# A minibinder on the helical face of a TRM112-like protein

The binder covers a patch of its target, the multifunctional methyltransferase subunit TRM112-like protein from Pelagomonadales, where helices present aromatic and aliphatic side chains between charged loops.

Target sequence: MRLLTLNTLKCTRKDVTDGRLRLVATKVEVRQNSEFDAEFLEHVLPTLEWPSLVASASTVGVTLPPALDDALRGDEAFLRALQHVLFDVHVIEGQLVCEESGQTFPIEEGRPNMMLDEGLL

Starting binder, 68 residues: GILKIAYIVLLKVLPGAEDRAESYLDNVDVSIEDLKEIFRTVAKFIDEEEKKSARKIFKRVIERKRNQ

Backbone model:
């Protein structure tokens, strides 16, 4: 699954207030086939969970700024790194960890399982 | 706009989740020309296997709009 989509996911427990997830990737594939589009990235930028994305990018060897500022909107090197992290990086194996509850959600064959064990019964 | 719709489609283009993207596209109030532009935008960010699947989805949605 692309980091873009993983960044949108939240903990499914009803007893959490924030639902922020941390990525633990054990297998990653990089598929360099996206066409650069700065205008589209400007549309995507305000929707991102930024601290989580910075942490996830670091695990795949990409350094993103810890805070966003307006000067970055014109920084082509930043925008290309952002697009690469969002669209080219696929997590195949790993897990998402709820920061608040410690609940884990496995990623297997590129798919996160957001189901709760109690929900299986 | 077209960019918002393309973004939502990209979020829904998962292995085994193509039906969600198709259902969403059937329910958006956009022209056939807008659907073609949305596909061109989505295609920039996906691999060739995903493009083949997405092209089939958009083709079905466009054909359904033409038959209305």
């Amino acid at each position: 699954m692309r980091l873009l989509t993983l960044n949108t996911l939240k903990c499914t427990r009803k007893d959490v207030t924030d639902g922020r997830l941390r990525l633990v990737a054990t297998k990653v594939e990089v598929r360099q086939n996206s066409e650069f589009d700065a205008e589209f990235l400007e549309h995507v930028l305000p929707t991102l969970e930024w601290p989580s994305l910075v942490a996830s990018a670091s695990t795949v060897g990409v350094t993103l700024p810890p805070a966003l500022d307006d000067a970055l909107r014109g920084d082509e090197a930043f925008l290309r790194a952002l697009q690469h992290v969002l669209f080219d990086v696929h997590v195949i194996e790993g897990q998402l960890v709820c920061e608040e509850s410690g609940q884990t959600f496995p990623i297997e064959e590129g798919r996160p399982n957001m189901m709760l064990d109690e929900g299986l019964l | 706009g077209i960019l918002k719709i393309a973004y939502i489609v990209l979020l829904k283009v998962l292995p085994g989740a193509e039906d969600r993207a198709e259902s969403y596209l059937d329910n958006v109030d956009v022209s056939i020309e807008d659907l073609k532009e949305i596909f061109r935008t989505v295609a920039k960010f996906i691999d060739e296997e995903e493009k083949k699947s997405a092209r089939k989805i958009f083709k079905r949605v466009i054909e359904r709009k033409r038959n209305q």

All structures here are computer models, and every effect on binding is predicted from them rather than measured.

At the start, the binder's helix 1 lays L3, Y7 and L10 against target F40, while its helix 3 meets the same ring with T41 and F45. At the edges, binder K44 and E50 form salt bridges with target D37 and R2. Each trial mutates the parent sequence, meaning the best design so far, and is compared with it.

## Helix 1 and the pocket beside helix 3

Trial 1. Predicted binding with K4E/Y7K worsens. In the parent sequence, binder K4 rests on target H43, and binder Y7 lies across target L4, F40, V44 and T47, hydrogen bonding to the threonine. The variant reverses one charge and replaces a ring with a flexible, charged chain. It cannot be placed reliably on the target, so its contacts are unknown, and neither mutation can be singled out.

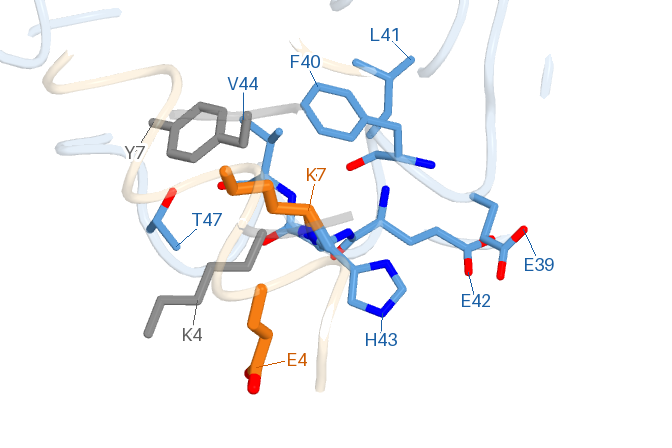
Binder mutations K4E/Y7K near target F40, H43, V44 and T47, with old side chains in gray, new ones in orange and target residues in blue. These views use one predicted model apiece and draw its polar contacts as dashes; the text counts only contacts that most of the models share.

Trial 2. L10F/I46V/E50W on the target: a large computed impairment. Binder L10 originally leans on target F40, I46 grazes target R2, and E50 pairs with that arginine. Tryptophan cannot keep the salt bridge, and phenylalanine may crowd F40, but with no dependable bound structure both explanations remain inferences.

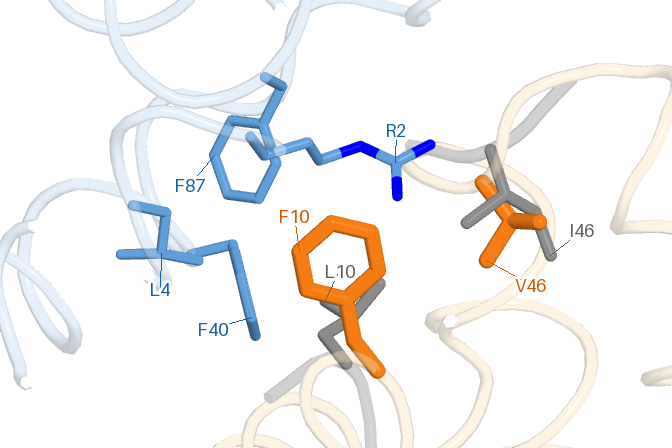
L10F and I46V near target R2, L4, F40 and F87, with the variant overlaid on the parent sequence's pose.

Trial 3. Carrying F45Y, the binder is expected to attach less firmly. Binder F45 nestles among target D37, F40, Q83 and F87, with a backbone hydrogen bond to target R2. Tyrosine adds only a hydroxyl, yet the binding mode becomes uncertain. The pocket plausibly lacks either room or a hydrogen-bond partner for that group.

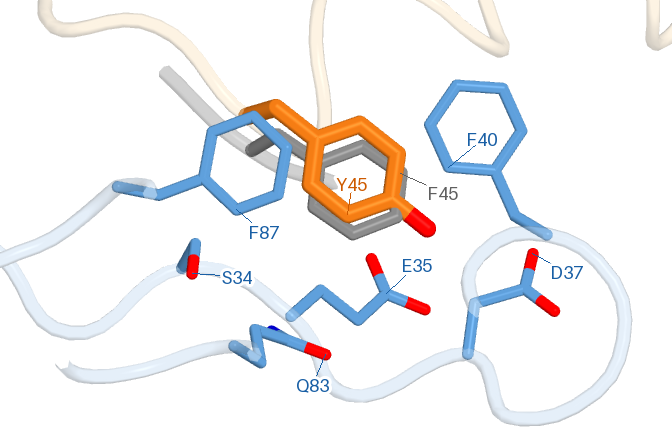
F45Y among target D37, F40, Q83 and F87.

Trial 4. Swap in Y7F/L10Q and the model gives a much weaker binder. Y7F removes the hydroxyl able to bond with target T47, and L10Q puts a polar amide where leucine covers target F40. No trustworthy arrangement emerges. Burying an unpaired amide is generally costly, though the trial does not separate the two effects.

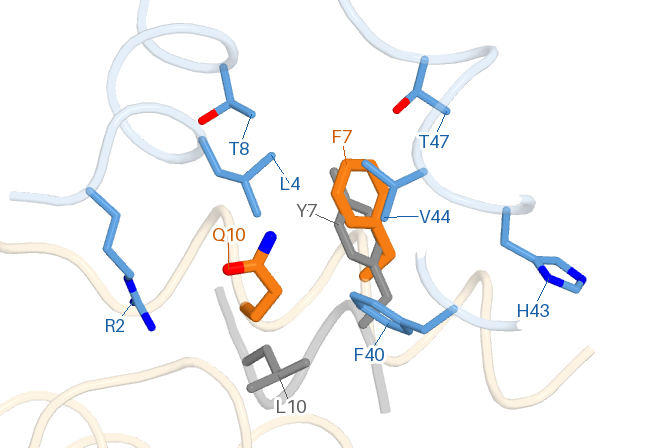
Y7F/L10Q beside target L4, F40, V44 and T47.

Trial 5. Modelled binding with L11W/F45Y worsens sharply. Binder L11 normally fits against target L4 and T8, and binder F45 occupies the pocket by target F87. The variant's placement is unresolved. The drop exceeds that of F45Y alone, suggesting that tryptophan adds a penalty, perhaps by being too large for the leucine's place.

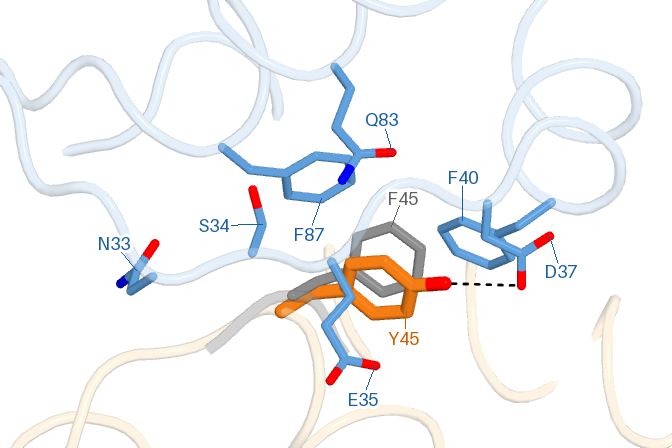
The F45Y mutation near target D37, F40, Q83 and F87.

Trial 6. L11M/A17L/E48V on the target: probable impairment in the model. Binder M11 touches target L4 and T8 just as leucine does, while binder positions 17 and 48 have no lasting hold on the target before or after. The contacts do not explain the loss, which could come from methionine's flexibility or from changes within the binder.

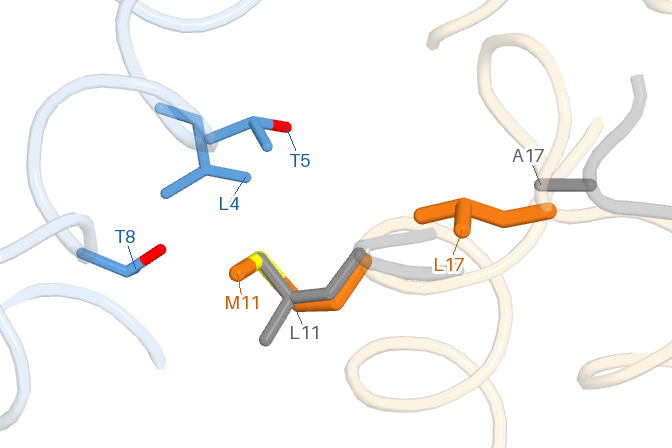
L11M and A17L, with target L4, T5 and T8.

Trial 7. With L3T/G16W/F45Y, the binder is predicted to attach far less firmly. Binder L3 originally spans target E39, F40 and H43, and G16 sits in a loop that brushes target R111. Threonine offers less nonpolar surface, and tryptophan restricts a loop that glycine leaves flexible. Either could compound the cost of F45Y, but the modelled complex is too uncertain to tell.

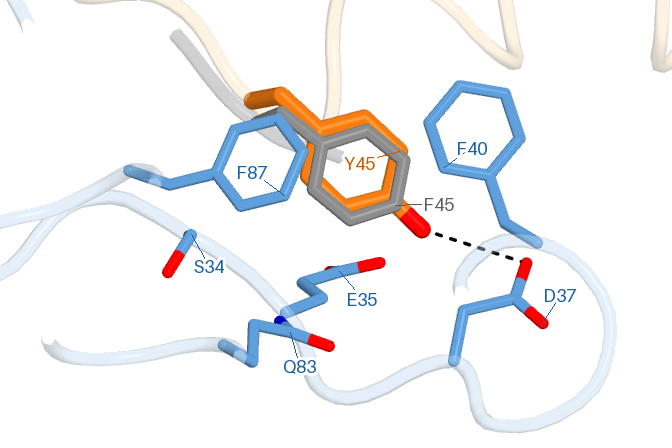
F45Y beside target S34, D37, F40 and F87.

## Around target F40 and the loop after helix 1

Trial 8. Swap in T41I and the binder should, by prediction, bind much like the parent sequence. Threonine and isoleucine at binder position 41 both rest on target F40. Both branch at the beta carbon, so the shared shape may matter more here than the hydroxyl. The mutation is not kept.

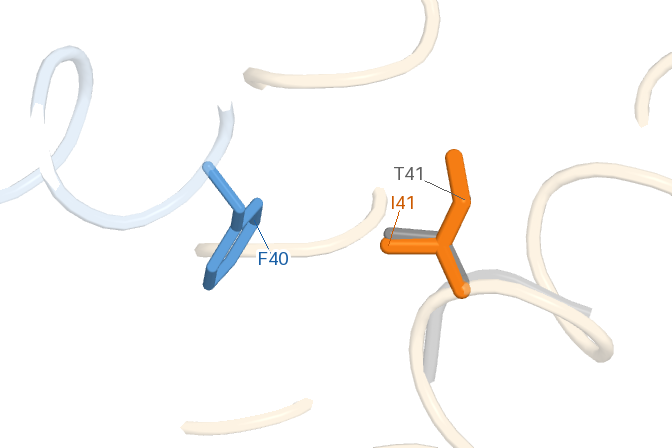
T41I against target F40.

Trial 9. Computed binding with L14E/D19K/T41I improves. Binder L14 only skims target T5, and its glutamate replacement has no consistent partner in this model. Binder position 19 makes no stable contact, and I41 stays on target F40. Elsewhere, binder L10 reaches target F87, while binder Y7 loses both its packing and its hydrogen bond with target T47.

Since T41I alone is neutral, the gain presumably involves L14E or D19K, but the contacts do not say which. All three mutations enter the parent sequence.

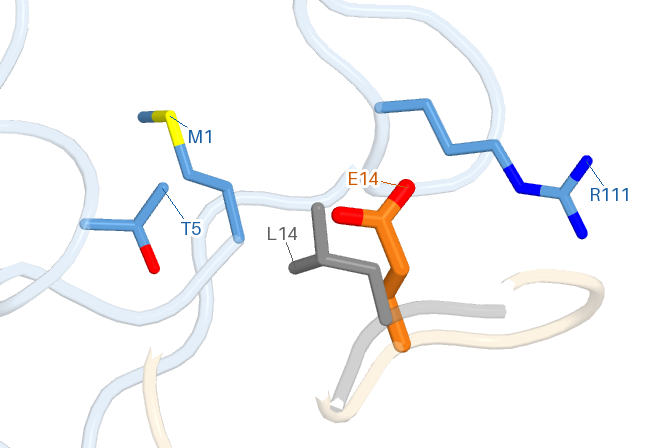
L14E near target M1, T5 and R111.

Trial 10. A6Y on the target: a severe predicted impairment. Binder A6 scarcely reaches target F40, whereas tyrosine sits against it. Binder L3 also gains contact with F40, L11 with target T5, and D47 with target N33. However, binder Y7 and L10 come off F40, and L11 leaves target L4. The added ring appears to wedge helix 1 out of register, displacing more useful packing than it supplies.

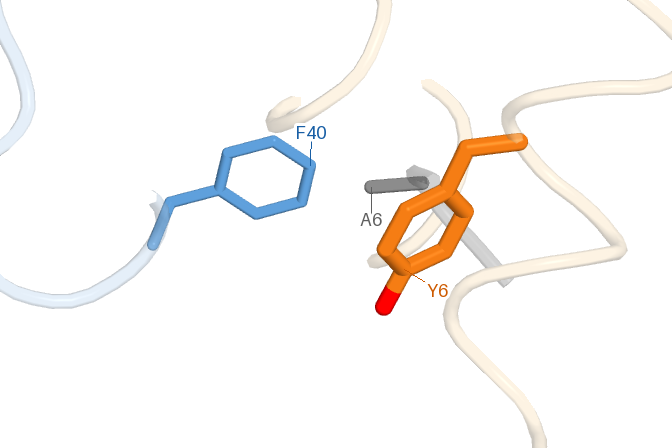
A6Y next to target F40.

Trial 11. Carrying I41L/F45V, the binder is modelled to hold on far less firmly. Binder position 41 gives up target F40 and just grazes D37. V45 still meets target F40 and F87, picking up S34 and backbone hydrogen bonds to R2 and Q32, but loses D37 and Q83. Binder Y7 regains its bond to target T47, L10 touches target L4, and E14 pairs with target R2. These additions evidently fail to compensate. An underfilled pocket is a reasonable guess, although I41L may share the blame.

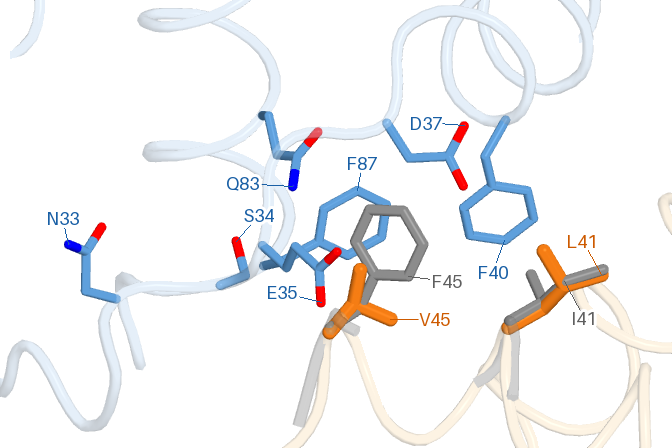
I41L/F45V by target S34, D37, F40, Q83 and F87.

Trial 12. Swap in I41F and the prediction is a weaker binder. The new ring contacts target F40 as isoleucine does, but binder K44 no longer packs against target D37. Since threonine and isoleucine perform alike here, the likely problem is bulk that nudges helix 3 away from its fit.

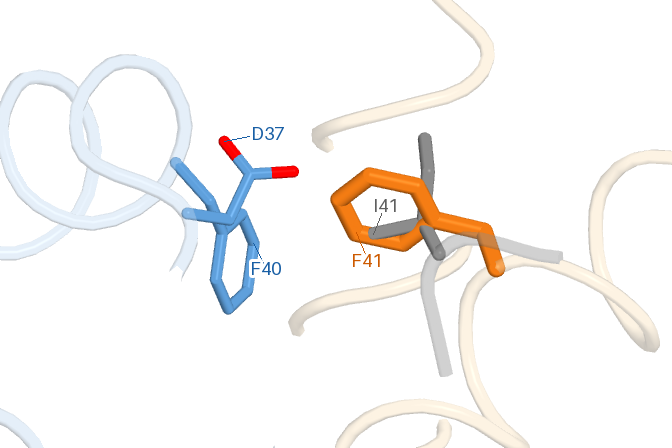
I41F beside target D37 and F40.

## The flanks of helix 1 and the charged rim

Trial 13. Predicted binding with Y7K improves. Binder Y7 currently covers target L4, F40 and V44 without bonding to T47. Lysine gives up L4, keeps F40 and V44, and restores the T47 hydrogen bond, while binder K4 gains a backbone hydrogen bond to target H43. Lysine's methylene chain can lie on nonpolar surface with its amine free to reach a polar partner, which seems to suit this spot.

Y7K joins the parent sequence. It also appears in the unfavorable pair of trial 1, so its effect evidently depends on the accompanying residues.

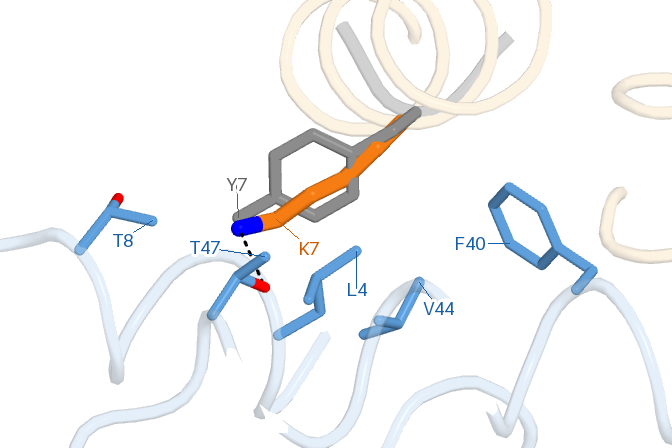
Y7K near target L4, F40, V44 and T47.

Trial 14. A21L/S53K on the target: probable improvement, as computed. These positions, in binder helices 2 and 4, have no sustained target contact in either form. Yet binder A6 now settles against target F40, and binder V13 makes a backbone hydrogen bond to target R2. The benefit may be indirect, through the packing or stability of the binder's helices, and cannot be assigned to either mutation. Both are carried forward.

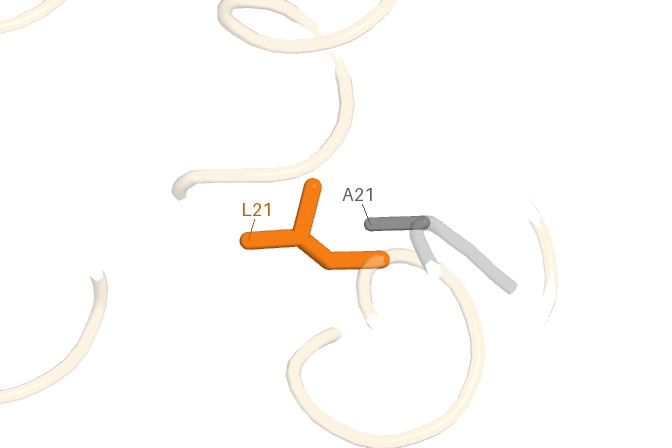
A21L in the binder, with no target residue near enough to draw.

Trial 15. Carrying K4E/L11I, the binder is expected to attach with about equal firmness. Binder E4 keeps the backbone hydrogen bond to target H43 and adds a further bond to it. I11 retains target L4 and T8 but not T5. Binder K7 gains packing on target L4 and E14 on target R2, while L3 loses target E39 and V13 loses its bond to R2. These exchanges appear to cancel, and the parent sequence stays.

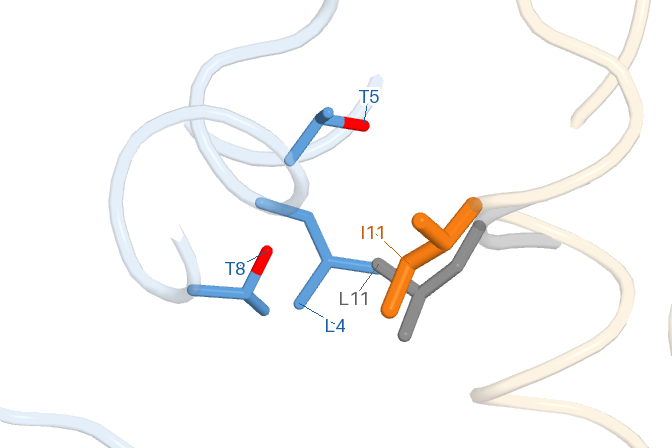
L11I against target L4, T5 and T8.

Trial 16. Swap in K4E alone and predicted binding ends up about level with the parent sequence. The extra hydrogen bond to target H43 recurs, as does the trade of binder V13's bond for E14 packing at target R2. Position 4 apparently accepts either charge in this background, and comparison with trial 15 suggests that L11I is also close to neutral. K4 is retained.

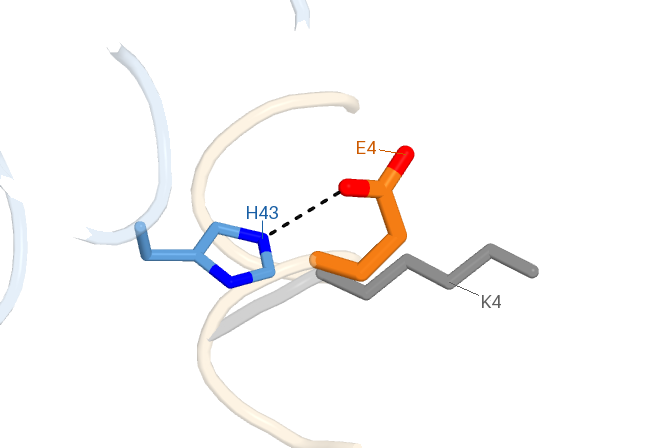
K4E beside target H43.

Trial 17. Modelled binding with E50D holds. Aspartate is one methylene shorter than glutamate, but binder position 50 still forms its salt bridge with target R2. The long, flexible arginine can probably absorb the difference. The parent sequence keeps E50.

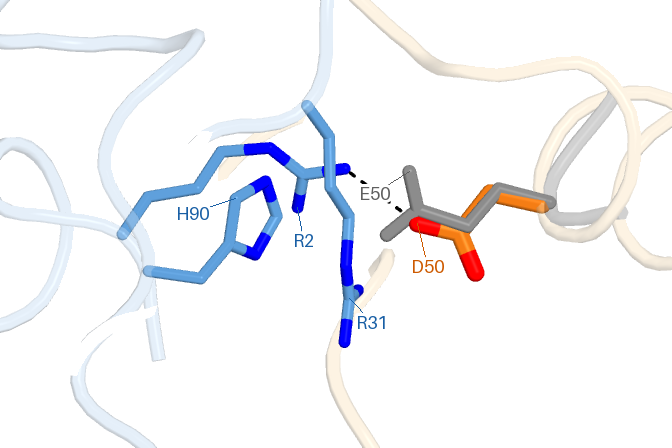
E50D near target R2, R31 and H90.

Trial 18. K7E on the target: a predicted impairment. Glutamate preserves lysine's packing on target F40 and V44 and its hydrogen bond to T47, so the local contacts do not explain the result. Farther off, binder L3 loses target E39, L11 loses target T5, and V13 loses its bond to target R2. A shorter, negative side chain may seat helix 1 less well on a target helix that already carries acidic residues. K7 stays.

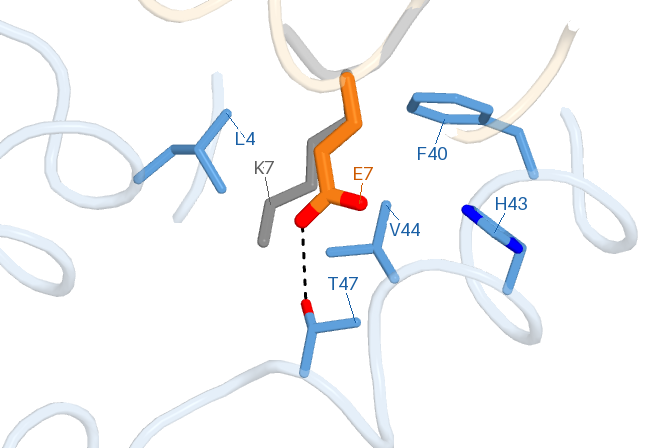
K7E among target L4, F40, H43, V44 and T47.

## The whole interface

The best design is the one from trial 14, carrying Y7K/L14E/D19K/A21L/T41I/S53K. It is predicted to bind far better than the starting design, and its interface is modelled with confidence.

Its sequence: GILKIAKIVLLKVEPGAEKRLESYLDNVDVSIEDLKEIFRIVAKFIDEEEKKKARKIFKRVIERKRNQ

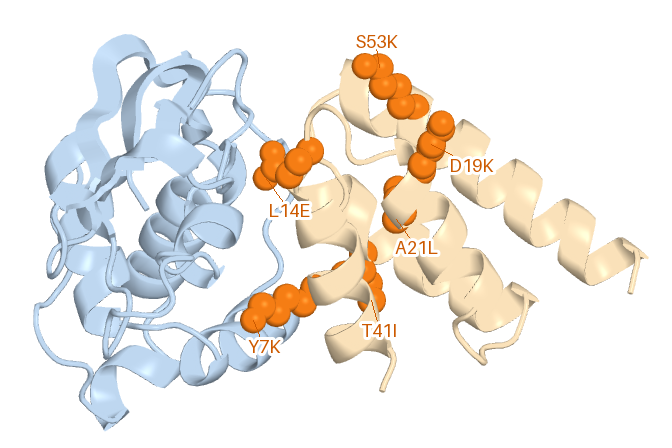
The complete complex, with the target in pale blue, the binder in pale orange and side chains that differ from the start as orange spheres.

The predictions favor a close nonpolar fit around target F40, supplied by binder L3, A6, K7, L10, I41 and F45. Position 6 does best small, and position 41 takes a compact beta-branched residue, since an aromatic ring at either is unfavorable. Position 45 favors phenylalanine in the pocket by target Q83 and F87, and every variant replacing it fares worse. Position 7 prefers lysine, spanning target F40, V44 and T47, to tyrosine or glutamate. Position 11 suits leucine or isoleucine against target L4 and T8. Leucine is the cautious choice at positions 3 and 10, although replacements there come only in combinations.

Around that core, the modelled rim pairs opposite charges: binder E14 and E50 with target R2, D47 with target R31, and K44 with target D37. Position 50 accepts either acid, and position 4 tolerates lysine or glutamate beside target H43. The predictions argue against adding bulk around F40 or a hydroxyl at position 45, and against valuing a new contact without checking which existing ones it displaces.